# Tuning a nanobody against KAT6B

The target comes from the human histone acetyltransferase KAT6B.

Target sequence: GSHMDPIPICSFCLGTKESNREKKPEELLSCADCGSSGHPSCLKFCPELTTNVKALRWQCIECKTCSACRVQGRNADNMLFCDSCDRGFHMECCDPPLSRMPKGMWICQVCRPKKK

Starting nanobody, numbered sequentially rather than by an antibody scheme: QVQLVESGGGLVQAGGSLRLSCAASGRTSDIQRMGWFRQAPGKERESVAAIEWSDGDTHYADSVKGRFTISRDNSKNTVYLQMNSLKPEDTAVYYCAATAKSARSPFFGDIYWGQGTQVTVSS

The two are predicted to dock like this:
Amino acid sequence: GSHMDPIPICSFCLGTKESNREKKPEELLSCADCGSSGHPSCLKFCPELTTNVKALRWQCIECKTCSACRVQGRNADNMLFCDSCDRGFHMECCDPPLSRMPKGMWICQVCRPKKK
Amino acid sequence: QVQLVESGGGLVQAGGSLRLSCAASGRTSDIQRMGWFRQAPGKERESVAAIEWSDGDTHYADSVKGRFTISRDNSKNTVYLQMNSLKPEDTAVYYCAATAKSARSPFFGDIYWGQGTQVTVSS
């Protein structure tokens, strides 16, 4: 898909990599599609999630597409976000498909351990 | 949307003062932070000051601390930058910026920019 250069300003706090809301240096995470960026602390990403996101082609919420069907579709409001990697999945695109939004933490099929 | 309109720029002698204003309109209830950036010719845009809309917490670049003051008037959706003890190095186009909650998520913001106002400090 299309790729915009990272915007070096946090979309939440207007800070840069030199200063987050706590006035401390913090590297930005940037959307692979639109370049919009945010500090992990502003995105409320824990260190593990931050590490996993950096290893991926990460999309912000506005650009997020389903990792299974590759589109946002008209069911964008029913998209789940993995607590381990932030990939999005429509409920019907989960394995197994979900009929209700999970309560609490949800880990996508990509991040779950393989079964024997 | 959020639309931002700056005013108050101009020409001033070194040591002088200017007050910039930035009025926000549109979906202003979603604003999270407002602030000022500046860009001098041939240089990258840099942060000057920012203010958290909810509690008024402020941040300043080291180069302007003690000389510039950012403030807000929530009732007018307006942010101000009082610039004192101006130096020729402060010459730049000053841009107002705001972050606002995304229409899709309260946890993701968009950045809005004004058109900029020129500040020129002569020696």
């Amino acid at each position: 898909g299309s790729h915009m250069d990272p915007i070096p300003i946090c979309s939440f706090c207007l800070g840069t990599k030199e200063s987050n809301r706590e006035k401390k240096p913090e590297e930005l995470l940037s959307c692979a599609d639109c370049g919009s960026s945010g500090h992990p602390s502003c995105l409320k990403f824990c260190p593990e999630l931050t590490t996993n996101v950096k290893a991926l082609r990460w999309q912000c919420i506005e650009c997020k597409t389903c990792s299974a069907c590759r589109v946002q579709g008209r069911n964008a409001d029913n998209m789940l976000f993995c607590d381990s990697c932030d990939r999005g999945f429509h409920m019907e695109c989960c394995d197994p498909p979900l009929s209700r939004m999970p309560k609490g933490m949800w880990i996508c099929q990509v991040c779950r351990p393989k079964k024997k | 949307q959020v639309q931002l309109v700056e005013s108050g720029g101009g020409l001033v002698q070194a040591g002088g003062s200017l007050r910039l204003s930035c009025a926000a309109s549109g979906r202003t209830s979603d604003i999270q932070r407002m602030g000022w950036f500046r860009q001098a010719p041939g240089k990258e845009r840099e942060s000057v000051a920012a203010i958290e809309w909810s509690d008024g917490d402020t941040h300043y670049a080291d180069s302007v601390k003690g000389r510039f003051t950012i403030s807000r008037d929530n009732s007018k959706n307006t942010v101000y930058l009082q610039m004192n003890s101006l130096k020729p190095e402060d010459t730049a186009v000053y841009y107002c910026a705001a972050t606002a909650k995304s229409a899709r998520s309260p946890f993701f913001g968009d950045i809005y920019w004004g058109q900029g106002t020129q500040v020129t400090v002569s020696s």

All structures and mutation effects here are computed predictions, not measurements.

## Trial 1: Positions 57 and 98

The starting nanobody is our first reference. We mutate its Asp57 to Met in CDR2 and Ala98 to Lys in CDR3. The old residues graze the target's Lys23 and Leu14, respectively.

Given these mutations, the model expects greatly diminished binding, so the reference stays. No reliable complex emerges. Such faint contacts explain little, though a long, charged lysine may fit poorly near Leu14.

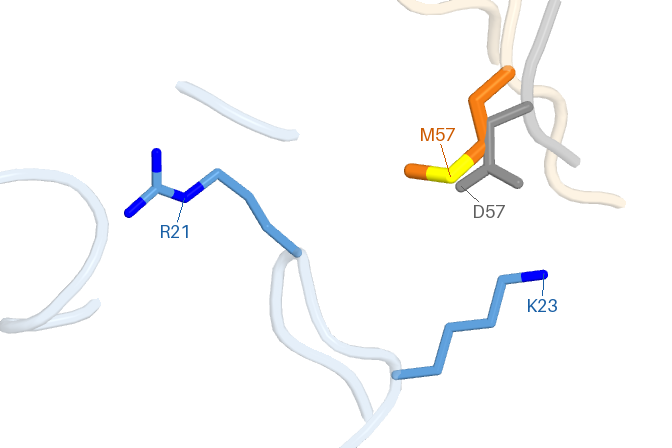
Asp57 to Met near the target's Arg21 and Lys23, with the old side chain gray, the new one orange and target residues blue. Throughout, dashed lines are the polar contacts of just the one model drawn; only those that persist from model to model count as bonds in the text.

## Trial 2: Positions 107, 108 and 109

In CDR3, we change Phe107 to Arg, Phe108 to Gly and Gly109 to Ala. Phe108 rests against the target's Phe12, Leu43, Cys60 and Ile61. Phe107 skims Phe12 and Cys42, and Gly109 skims Ser11 and Phe12.

The trio makes the nanobody stickier in the prediction and becomes the reference. Ala109 packs against the target's Ser11 and Phe12, while Arg107 and Gly108 make only glancing contacts. The added methyl may fill a small gap, but the contacts don't explain why losing Phe108's ring is tolerated.

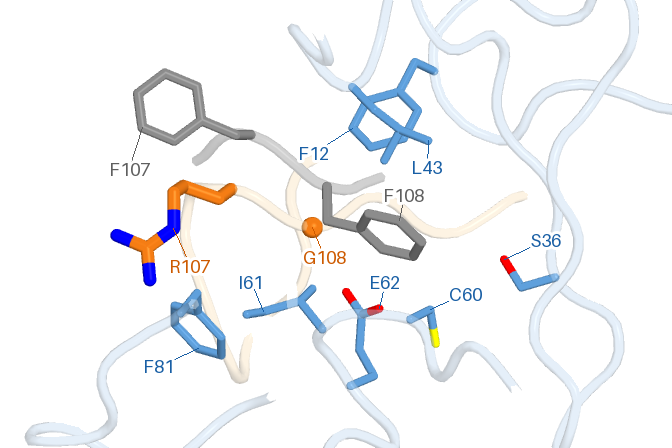
Phe108 to Gly and Phe107 to Arg, with target residues including Phe12, Ile61 and Phe81.

## Trial 3: Positions 32 and 109

Next come Gln32 to Lys in CDR1 and Ala109 to Pro. Gln32 brushes the target's Phe12, and Ala109 sits against Ser11 and Phe12.

The short version: likely much worse binding, and we keep neither. The model cannot place this variant with confidence. Proline may distort the loop, or lysine may bring unwelcome charge to a hydrophobic spot.

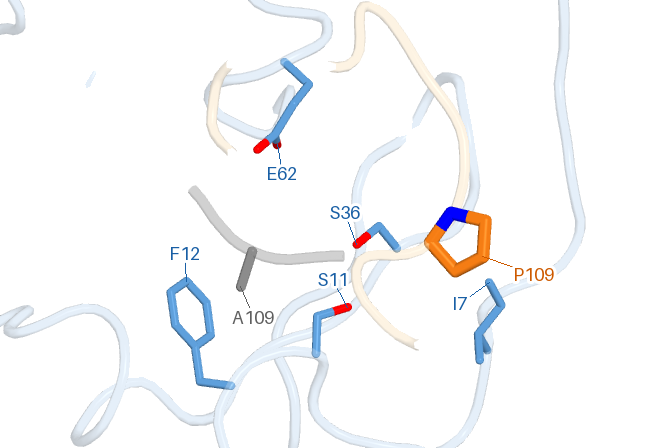
Ala109 to Pro, overlaid on the reference pose near the target's Ser11 and Phe12.

## Trial 4: Positions 32 and 104

We try Gln32 to Ile with Arg104 to Gly in CDR3. Gln32 lightly touches the target's Phe12, while Arg104 leans on Glu62 and hydrogen-bonds to its backbone.

For predicted binding, the pair is beneficial, giving a new reference. Ile32 packs against the target's Phe12, and Gly104 has no lasting contact. A branched hydrocarbon plausibly suits that aromatic ring, although glycine could also help by freeing the loop.

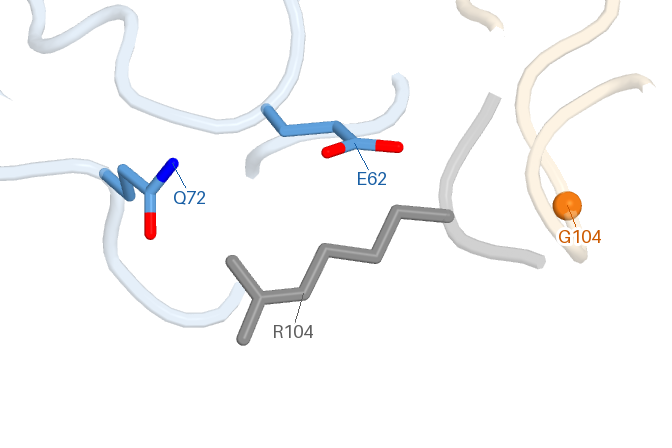
Arg104 to Gly, with the target's Glu62 and Gln72.

## Trial 5: Positions 35, 102 and 107

The mutations are Gly35 to Ile in CDR1, plus Ser102 to Gly and Arg107 to Ser in CDR3. Gly35 grazes the target's Leu14, Ser102 hydrogen-bonds to Glu62, and Arg107 now lies against Phe81.

With these, the model expects far weaker binding, so we discard them. There is no dependable pose to inspect. Losing Ser102's hydroxyl, shortening residue 107 or crowding position 35 could each be responsible.

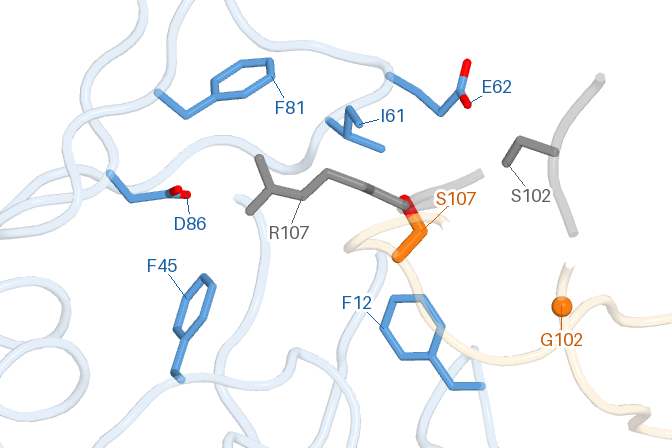
Arg107 to Ser and Ser102 to Gly, with target residues including Glu62 and Phe81.

## Trial 6: Positions 59, 99 and 107

We change His59 to Tyr in CDR2, with Thr99 to Ser and Arg107 to Trp in CDR3. His59 contacts the target's Lys23, and Arg107 contacts Phe81. Thr99 nestles against Ser11, Phe12 and Leu14, hydrogen-bonding to Phe12's backbone.

The modelled nanobody is about as sticky as before, and the reference stands. Ser99 keeps the hydrogen bond but loses its packing on the target's Ser11. Tyr59 shifts to Ser19, Trp107 skims Phe12 and Ile61, and the binder's Ile111 gains Leu14. Small gains and losses may cancel.

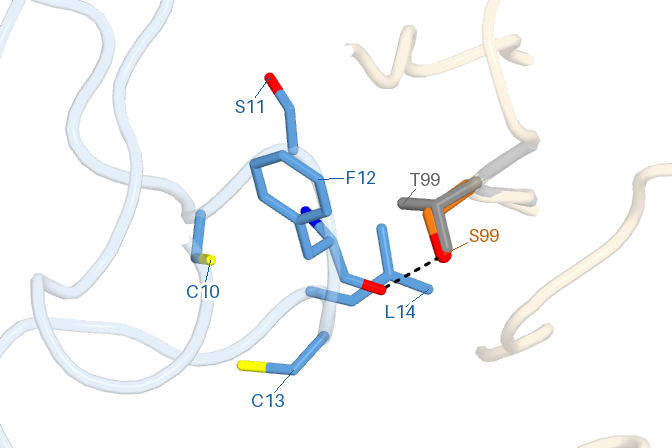
Thr99 to Ser beside the target's stretch from Cys10 to Leu14.

## Trial 7: Positions 35, 102, 108 and 111

Here we combine Gly35 to Arg with CDR3's Ser102 to Trp, Gly108 to Arg and Ile111 to Gly. Gly35 brushes the target's Leu14, and Gly108 brushes Phe12 and Ile61. Ser102 bonds to Glu62, while Ile111 covers Ile9 and Ser11.

In short, binding is likely much worse, and nothing carries forward. The prediction settles on no clear arrangement. Bulky replacements may clash, while glycine at 111 strips away hydrophobic surface.

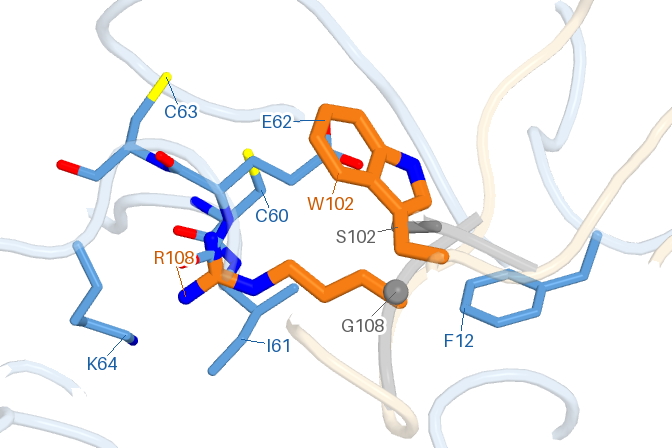
Gly108 to Arg and Ser102 to Trp, overlaid on the reference pose near the target's Phe12, Ile61 and Glu62.

## Trial 8: Positions 33, 35, 108 and 110

CDR1 takes Arg33 to Leu and Gly35 to Asp, and CDR3 takes Gly108 to Val and Asp110 to Val. Arg33 hydrogen-bonds to the backbone of the target's Cys13, and the glycines skim Leu14, Phe12 and Ile61. Arg33 and Asp110 sit near like charges, the target's Arg21 and Glu62.

For computed binding, this set is strongly detrimental, and we drop it. No convincing complex forms. Any relief from repulsion may be outweighed by losing Arg33's hydrogen bond or putting a charge beside Leu14.

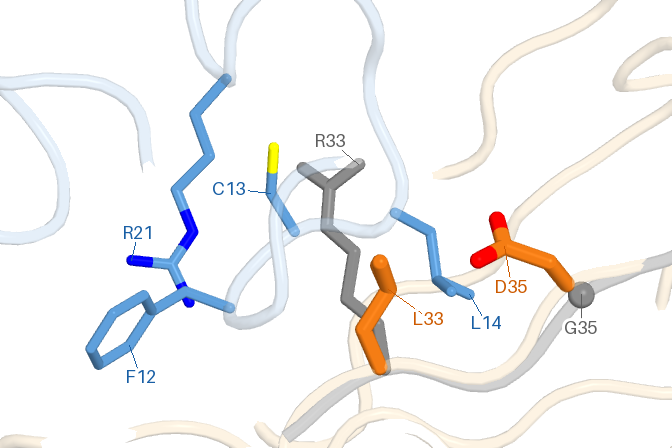
Arg33 to Leu and Gly35 to Asp, overlaid on the reference pose near the target's Cys13, Leu14 and Arg21.

## Trial 9: Positions 52 and 102

We swap Glu52 to Asp in CDR2 and Ser102 to Thr. Glu52 forms a salt bridge with the target's Arg21, and Ser102 a hydrogen bond with Glu62.

Given these swaps, the model expects essentially unaltered binding, so we keep the reference. Both interactions survive, probably because the carboxylate and hydroxyl matter more than exact side-chain size.

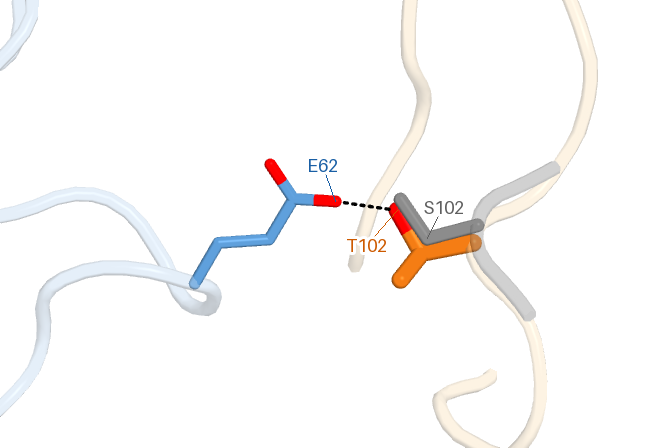
Ser102 to Thr beside the target's Glu62.

## Trial 10: Positions 99, 102, 105 and 107

CDR3 receives Thr99 to Arg, Ser102 to Pro, Ser105 to Asp and Arg107 to Glu. Thr99 sits against the target's Ser11, Phe12 and Leu14. Ser102 bonds to Glu62, Ser105 grazes Ile61, and Arg107 rests on Phe81.

These render the nanobody far less sticky in the model and are set aside. Its placement is uncertain. Arginine may overfill position 99, proline lacks serine's hydroxyl, and the new acids could repel the target's Glu62.

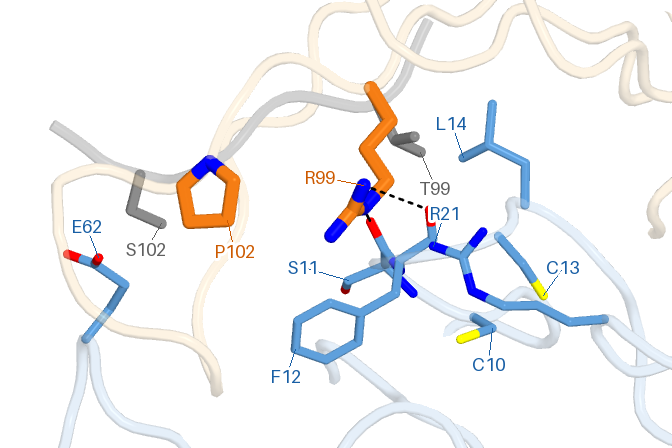
Thr99 to Arg and Ser102 to Pro, with target residues including Phe12, Leu14 and Glu62.

## Trial 11: Positions 32, 99 and 111

We try Ile32 to Met, Thr99 to Ile and Ile111 to Thr. Ile32 and Thr99 both meet the target's Phe12, with Thr99 also bonding to its backbone. Ile111 lies on Ile9 and Ser11.

The upshot is likely much poorer binding, leaving the reference in place. No trustworthy pose results. Isoleucine may be too large at 99, or threonine too polar beside the target's Ile9.

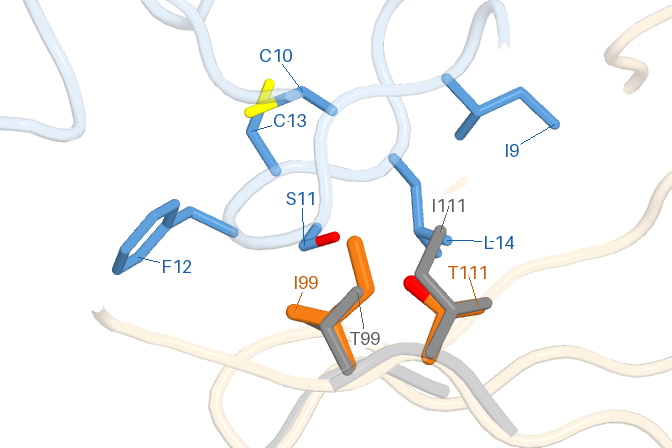
Thr99 to Ile and Ile111 to Thr, overlaid on the reference pose along the target's Ile9 to Leu14.

## Trial 12: Positions 33 and 111

Now Arg33 to Pro accompanies Ile111 to Thr. Arg33 packs against and hydrogen-bonds to the target's Cys13, while Ile111 contacts Ile9 and Ser11.

For predicted binding, the pair is very harmful, and neither stays. The model finds no reliable fit. Threonine at 111 is a recurring suspect, but proline removes the reach to Cys13 and could bend CDR1.

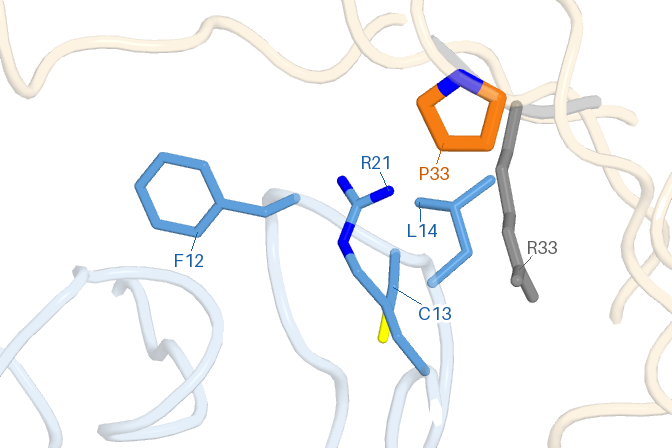
Arg33 to Pro near the target's Cys13 and Arg21.

## Trial 13: Positions 109 and 110

We mutate Ala109 to Asn and Asp110 to Asn. Ala109 tucks against the target's Ser11 and Phe12, and Asp110 is close to the similarly charged Glu62.

Here the model expects sharply reduced binding, so the reference holds. The complex is poorly defined. Neutralizing Asp110 should ease repulsion, which points tentatively to asparagine being too large or polar at 109.

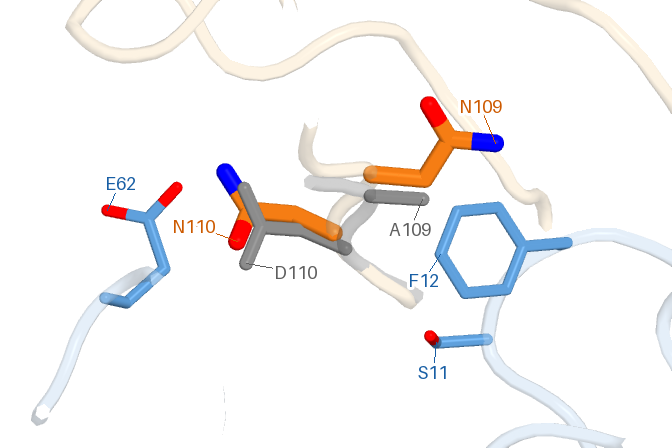
Ala109 to Asn and Asp110 to Asn, with the target's Ser11, Phe12 and Glu62.

## Trial 14: Positions 32, 57, 109 and 111

The mutations are Ile32 to Leu, Asp57 to Arg, Ala109 to Ile and Ile111 to Val. Ile32 and Ala109 contact the target's Phe12, Asp57 skims Lys23, and Ile111 covers Ile9 and Ser11.

The predicted nanobody is much less sticky, and we keep none of these. No credible pose appears. Even hydrophobic isoleucine may not fit at 109, suggesting a size limit, though arginine near the target's Lys23 could also hurt.

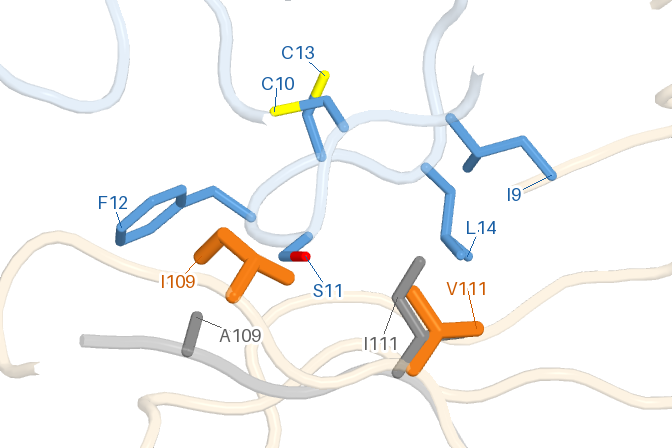
Ala109 to Ile and Ile111 to Val, overlaid on the reference pose near the target's Ile9, Ser11 and Phe12.

## Trial 15: Positions 32, 34 and 99

We pair Ile32 to Ala and Met34 to Phe in CDR1 with Thr99 to Ile. Ile32 rests on the target's Phe12, Met34 brushes Leu14, and Thr99 contacts both.

The short version: likely far worse binding, so the reference is unchanged. The model cannot position the nanobody reliably. Alanine probably gives up packing on Phe12, while the larger residues may crowd their surroundings.

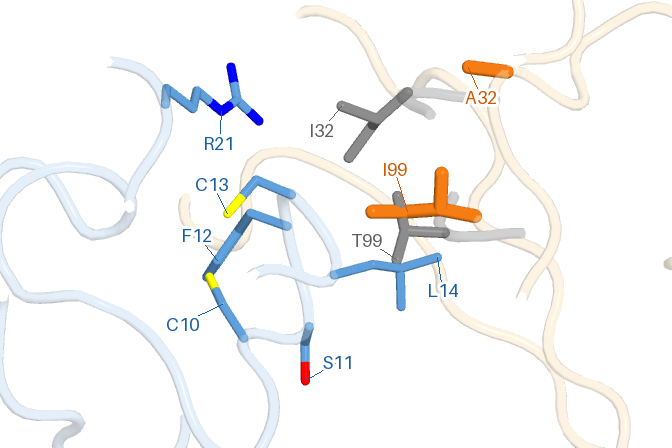
Thr99 to Ile and Ile32 to Ala, with target residues including Phe12 and Leu14.

## Trial 16: Positions 34, 99, 105 and 110

We combine Met34 to Val, Thr99 to Ala, Ser105 to Tyr and Asp110 to Arg. Met34 and Ser105 graze the target's Leu14 and Ile61, respectively. Thr99 hydrogen-bonds to Phe12's backbone, and Asp110 lies near Glu62.

For predicted binding, the set is beneficial and becomes the reference. Arg110 forms a salt bridge with the target's Glu62 and a hydrogen bond with Ser36, while Tyr105 packs against Ile61 and Glu62. Ala99 loses the hydrogen bond but still meets Phe12 and Leu14. Val34 only brushes Leu14, which the binder's Ile111 now packs against. Turning repulsion into attraction and adding an aromatic surface probably help, although no mutation is tested alone.

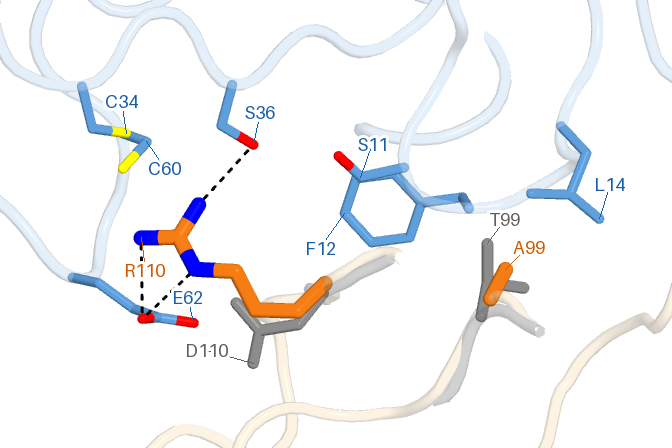
Thr99 to Ala and Asp110 to Arg, with target residues including Phe12, Leu14, Ser36 and Glu62.

## What the predictions favor

The best design carries the mutations from trials 2, 4 and 16. Its interface is confidently modelled, and its predicted binding is far better than the starting nanobody's.

Final sequence: QVQLVESGGGLVQAGGSLRLSCAASGRTSDIIRVGWFRQAPGKERESVAAIEWSDGDTHYADSVKGRFTISRDNSKNTVYLQMNSLKPEDTAVYYCAAAAKSAGYPRGARIYWGQGTQVTVSS

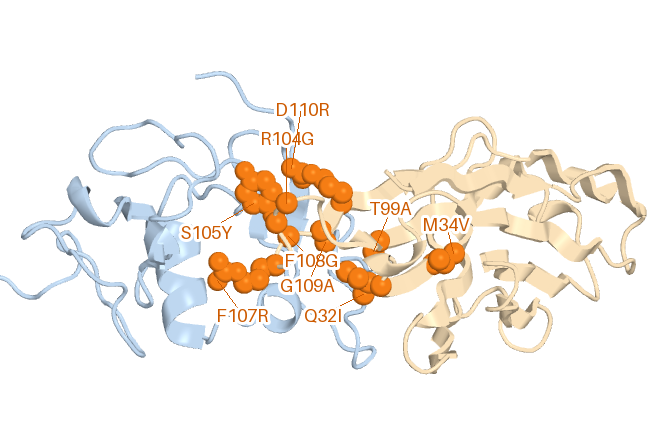
The final complex, with the target pale blue, the nanobody pale orange and mutated side chains as orange spheres.

The predictions favor hydrophobic cover for the target's Ile9, Phe12 and Leu14, supplied by the binder's Ile32, Phe37, Ala97, Ala99, Ala109, Ile111 and Trp113. Small residues seem to suit 99 and 109, and the hydrogen bond from 99 appears dispensable.

Around the target's Ile61 and Glu62, they favor a small hydroxyl-bearing residue at binder position 102, tyrosine at 105 and arginine at 110, with Arg107 also meeting Ile61. Elsewhere, an acid at binder position 52 pairs with the target's Arg21, Arg33 rests on Cys13, and Thr58 and His59 engage Lys23.

They argue against bulk at 99 or 109, any side chain at 35, losing the hydroxyl at 102, and replacing Arg33, Ile32 or Ile111. Each warning comes from combined mutations, so it remains an inference about the individual position.